Nanobody design against a Lutibacter nucleoid-associated protein

The target is a nucleoid-associated protein from Lutibacter, or possibly one domain of it: MFGDLSEMMTKLKEAQVKIEETKKRLDTVLIDDEAGNGNIKVTVTANGIIKNISISENLKDREEIEDYLIIALNKSLQKASEIRENELAQAAKNGMPNIPGLDLLD

The starting nanobody, numbered sequentially along its chain: QVQLVESGGGSVQPGGSLRLSCVVSGYTISIPIMGWFRQVPGKGLEWVSGIILRSGTTYYADSVKGRFTISQDNAKNTVYLQMNSLKPEDTAMYYCAAFAFDRSIWEISEYWGKGTQVTVSS

All structures and binding effects described here come from computation, and none has been measured.

Round 1 swaps E107→R in the binder's CDR3, and predicted binding is about the same. The glutamate sits near a like charge, target E20, while the arginine only brushes target Q16, E20 and K23. Removing that possible repulsion brings no clear benefit, and the starting design remains the reference.

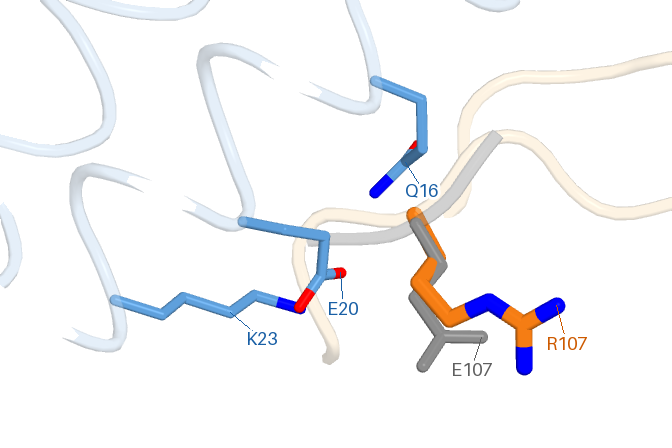
E107→R beside target Q16, E20 and K23, with the old side chain gray, the new one orange and the target's residues blue. These views use one predicted model apiece and draw its polar contacts as dashes; some don't hold up in repeat predictions, and the text doesn't count them.

Round 2 combines F101→V + W106→Y in CDR3, a pair predicted to bind worse. The phenylalanine lies against target I19, M96, L104 and L105, of which valine reaches only L104. Tyrosine keeps the tryptophan's packing on target E85, L88 and A89, adding A92 and a hydrogen bond to E85. However, the backbone hydrogen bond to target K23 disappears, as does binder R103's salt bridge with target E85. Either smaller side chain could be responsible.

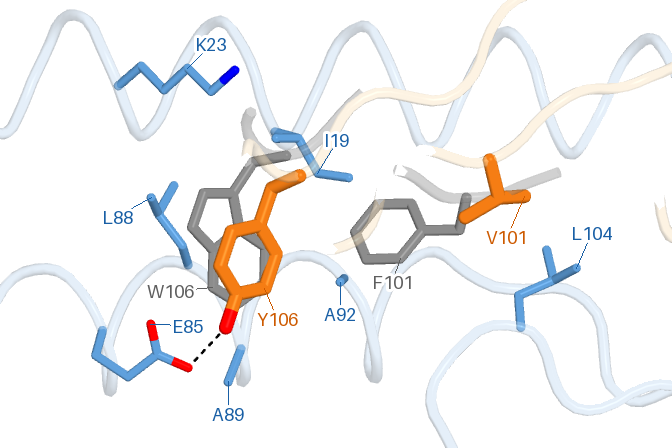
F101→V + W106→Y with target I19, K23, E85, L88, A89, A92 and L104.

In round 3, I105→V in CDR3 leaves predicted binding essentially unchanged. Both residues hydrogen-bond to target K23 through their own backbone, so trimming the side chain probably costs little. The reference stays as it is.

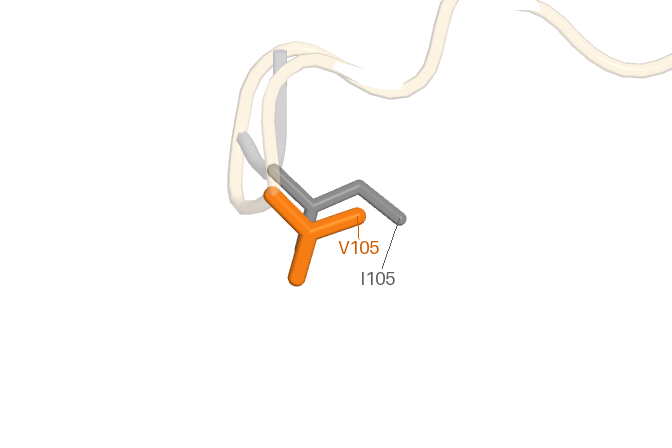
I105→V, with no target residue near enough to be drawn.

Round 4 makes P32→L in CDR1, and the design is predicted to bind better. Proline touches target L102 and L104, whereas leucine touches only L102, so local contacts do not explain the gain. Elsewhere, binder R54, Y59 and W106 pick up target D106, M8 and L105 respectively, while binder F37 and F101 lose some packing. Releasing proline's backbone constraint may let the loops settle differently. This design becomes the reference.

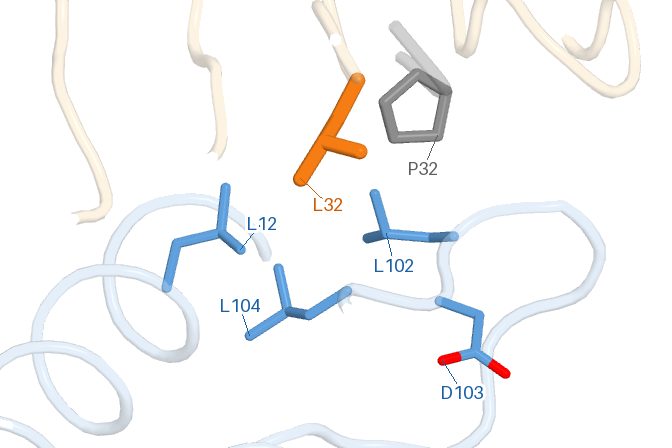
P32→L near target L12, L102, D103 and L104.

With I108→P in CDR3, round 5 is predicted to bind much worse. Isoleucine nestles among target L12, A15, Q16 and L104, and its backbone hydrogen-bonds to Q16. Proline retains only the packing against Q16. Its ring leaves no backbone NH to donate and covers less of the nonpolar patch, and both shortcomings plausibly contribute.

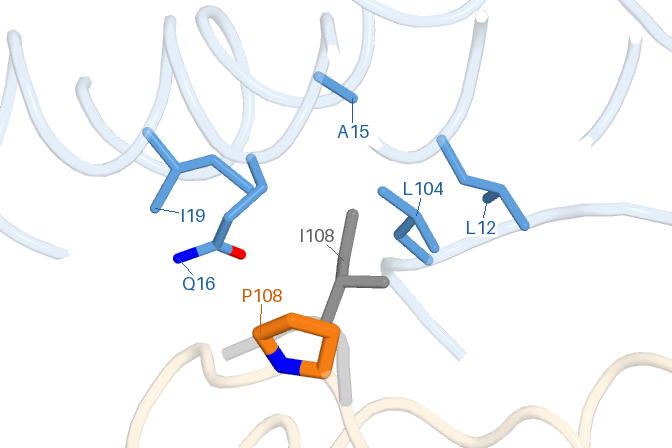
I108→P with target L12, A15, Q16, I19 and L104.

Round 6 pairs F101→K + E110→Y in CDR3, and the model is predicted to bind far worse. Lysine leaves the phenylalanine's partner, target L104, for L105 and a salt bridge with target D106. Tyrosine gives up the glutamate's salt bridge to target K13 and instead rests against M9, L12 and K13. The whole pose shifts, and binder I108 loses target L12. The new contacts apparently cannot make up for the old ones, though the two swaps cannot be separated.

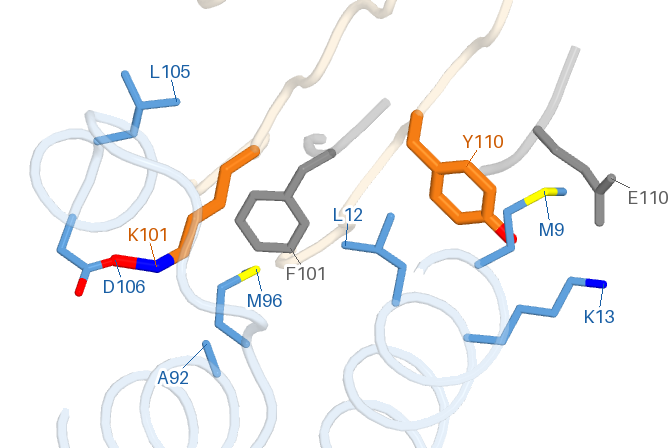
F101→K + E110→Y with target M9, L12, K13, A92, M96, L105 and D106.

Round 7, F101→A + I108→R, is also predicted to bind far worse. No reliable complex emerges, so the new contacts are unknown. In the reference, both CDR3 residues touch target L104, and binder I108 also covers target L12, A15 and Q16. Removing a ring while bringing a charge to this largely greasy surface is a plausible cause.

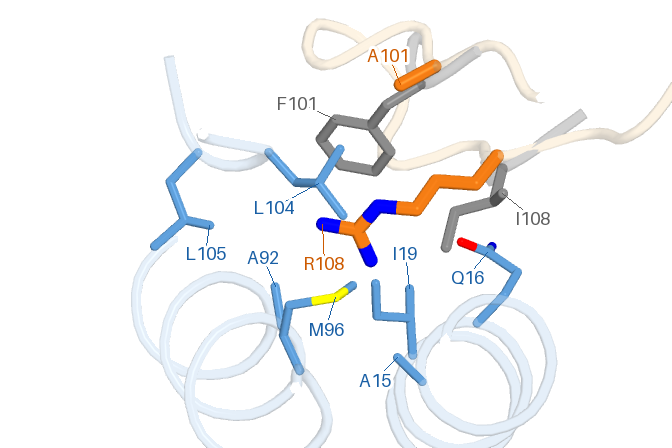
F101→A + I108→R near target A15, Q16, I19, M96 and L104.

The swaps in round 8 are I108→N + E110→G, and the result is predicted to bind much worse. Asparagine keeps the backbone hydrogen bond to target Q16 and adds others to Q16 and the backbone of target L12, but loses the isoleucine's packing on L12, A15 and L104. Glycine abandons the salt bridge to target K13 and makes no lasting contact. Extra hydrogen bonds seem a poor exchange for nonpolar packing and a charge pair together.

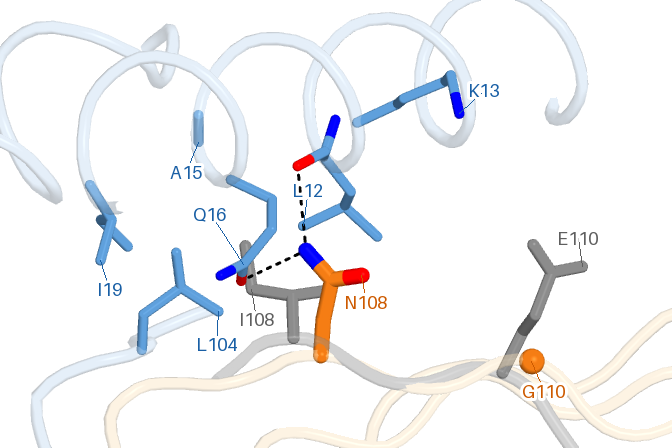
I108→N + E110→G with target L12, K13, A15, Q16, I19 and L104.

Round 9 tries L32→Y + F101→L, which is predicted to bind worse. In CDR1, tyrosine keeps target L102 and adds L104. In CDR3, leucine touches target L104 just as phenylalanine does, and binder E107 moves near the like-charged target E20. These contacts give no clear explanation, although leucine may fill its space less well than a ring.

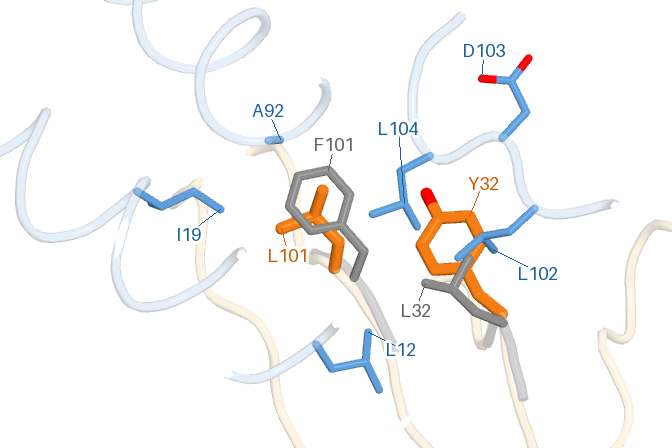
L32→Y + F101→L with target L12, I19, A92, L102, D103 and L104.

For round 10, S55→F + R103→K makes no appreciable difference to predicted binding. In CDR2, phenylalanine settles onto target P100 and G101, which serine only grazes. In CDR3, lysine loses the arginine's salt bridge with target E85 and just skims target L105. Binder L32 and R54 also lose contacts. Gains and losses may cancel, or neither position may matter much, and the pair is not kept.

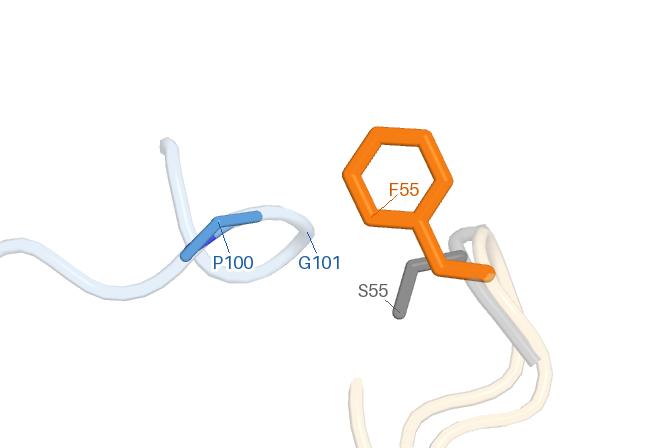
S55→F beside target P100 and G101.

Round 11 brings F99→W + F101→L to CDR3, and this variant is predicted to bind far worse. Tryptophan extends position 99's packing from target M9 to L12 as well. Leucine at 101 loses target L104 and only brushes I19, L88, A89 and A92. The pose shifts, separating binder I33, R54 and W106 from target L102, D106 and L105 respectively. More bulk at 99 with less at 101 may tip the binder away from the target's C-terminal tail.

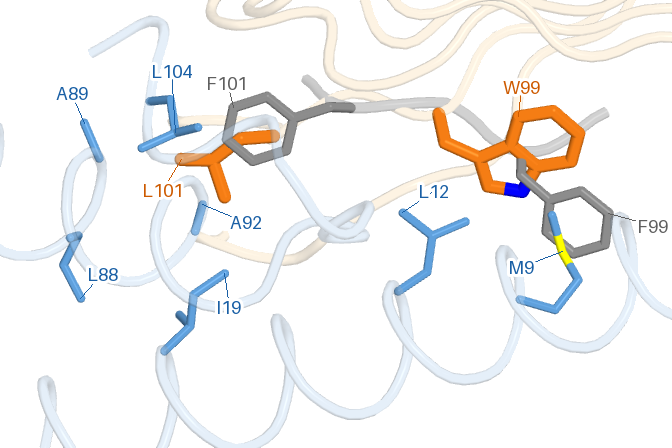
F99→W + F101→L with target M9, L12, I19, L88, A89, A92 and L104.

In round 12, I108→V is predicted to bind about as well as the reference, which stays in place. Valine loses target A15 and L104 but preserves the packing on L12 and Q16 and the backbone hydrogen bond to Q16. Set beside proline, arginine and asparagine, it suggests that this position needs a branched nonpolar side chain with a free backbone NH, with some latitude in size.

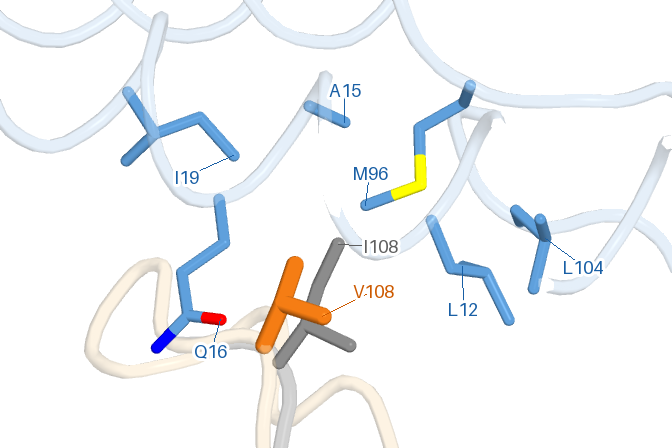
I108→V with target L12, A15, Q16, I19, M96 and L104.

Round 13 joins I33→L + E107→R, and the combination is predicted to bind better. In CDR1, isoleucine touches target L5, M8 and L102, while leucine touches only L5. In CDR3, the glutamate has no consistent partner, and arginine merely skirts target Q16 and K23. The contacts do not account for the improvement. E107→R alone is neutral in round 1, which hints at position 33, but that comparison uses a different background. Both swaps enter the reference.

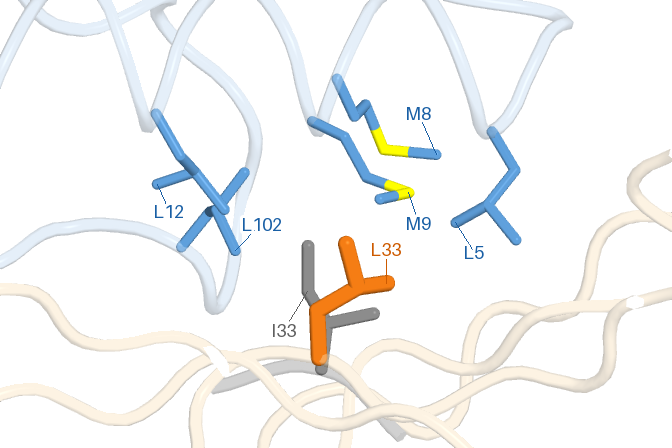
I33→L with target L5, M8, M9, L12 and L102.

Round 14's L32→D + S55→T is predicted to bind worse. Aspartate lies against target L102 and L104, as leucine does in the current reference, and threonine makes firmer contact with target G101 than serine. Binder I52, F99 and W106 each lose some packing, while F101 and I108 gain some. Placing a carboxylate against two leucines is a likely cost, though the swap is not tested alone.

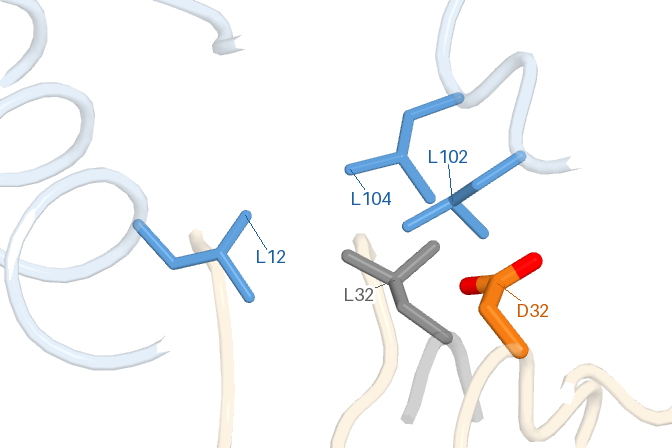
L32→D near target L12, L102 and L104.

Round 15 changes F99→N + F101→W, giving a design predicted to bind better. Asparagine keeps only target L12 of the phenylalanine's M9, L12 and K13. Tryptophan at 101 holds target L104, adds I19 and hydrogen-bonds to the L104 backbone, something a phenyl ring cannot do. Binder R54 also gains a hydrogen bond to the backbone of target D106. Less bulk at 99 with more at 101 reverses the pattern of round 11 and may suit this surface, although neither swap is isolated. Both are carried into the reference.

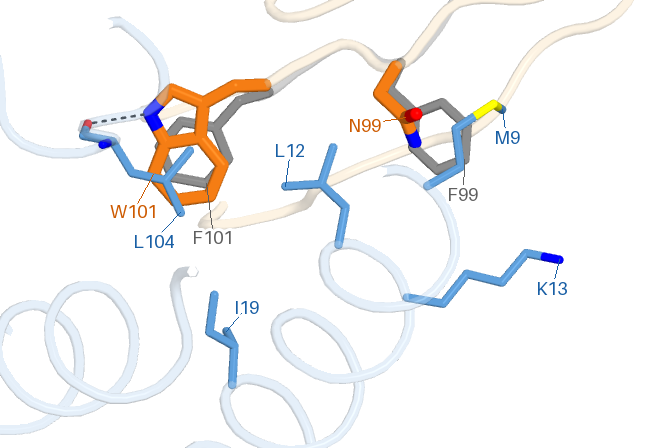
F99→N + F101→W with target M9, L12, K13, I19 and L104.

In round 16, L32→A + G35→S in CDR1 is predicted to bind much worse. Alanine hardly reaches target L104, which leucine rests against. Glycine grazes target L5, and serine grazes M9 instead. In the framework, binder F37 loses target L5 and binder W47 loses its hydrogen bond to target D4. The shorter side chain may loosen the hold on the tail, while the added one may disturb the seating of the target's N-terminal helix.

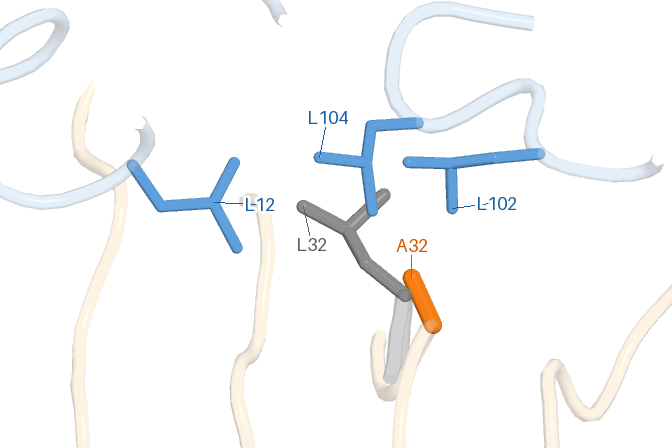
L32→A near target L12, L102 and L104.

Round 17 swaps I52→R + S55→N in CDR2 and is predicted to bind far worse, with no dependable pose. In the reference, isoleucine lies against target G101 and L102, and serine only skims P100 and G101. A long, charged side chain probably suits that nonpolar loop poorly, but the asparagine could contribute too.

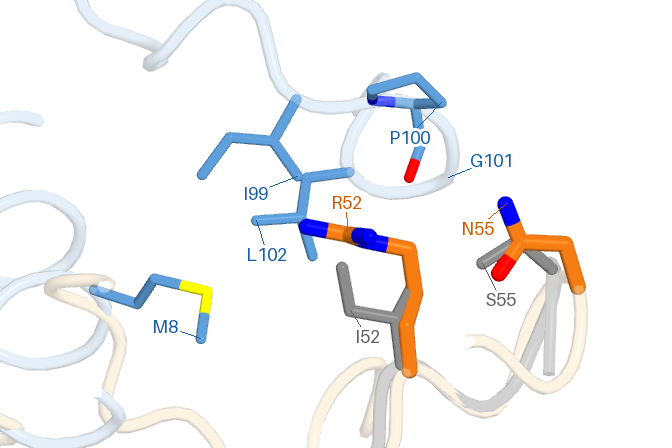
I52→R + S55→N laid onto the reference pose, with target M8, I99, P100, G101 and L102.

The best design is that of round 15, carrying P32→L + I33→L + F99→N + F101→W + E107→R. It has a confidently modelled interface and is predicted to bind far better than the start.

Its sequence: QVQLVESGGGSVQPGGSLRLSCVVSGYTISILLMGWFRQVPGKGLEWVSGIILRSGTTYYADSVKGRFTISQDNAKNTVYLQMNSLKPEDTAMYYCAANAWDRSIWRISEYWGKGTQVTVSS

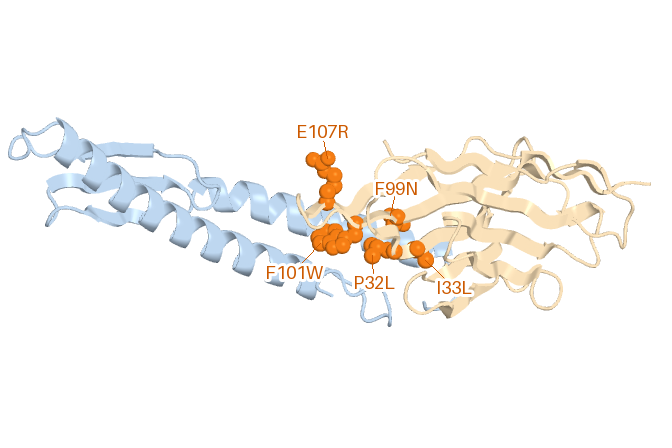
The whole final complex, with the target pale blue, the binder pale orange and the side chains that differ from the start as orange spheres.

The predictions favor a binder that covers the target's nonpolar helix faces and its leucine-rich tail together. The clearest requirement is at binder 108: isoleucine or valine against target L12 and Q16, with the backbone free to hydrogen-bond. At binder 101 they favor a large aromatic, with tryptophan reaching target I19 and L104 when paired with the smaller N99. Leucine suits binder 32, beside target L104, and binder 33, against target L5 and M8. Binder I52 is worth keeping on target G101 and L102, as are binder F37 and W47 at the target's N-terminus, although those two are never varied.

The favored design also retains binder W106 across target E85, L88, A89 and A92, and salt bridges from binder E110 to target K13 and binder R103 to target E85, though none is tested alone. Binder 105 and 107 appear tolerant. The predictions argue against proline at 108 and, from paired swaps only, against polar residues at 108, smaller or charged ones at 101, charge at 32 or 52, and alanine at 32 combined with serine at 35. Added contacts alone are a poor guide to predicted binding.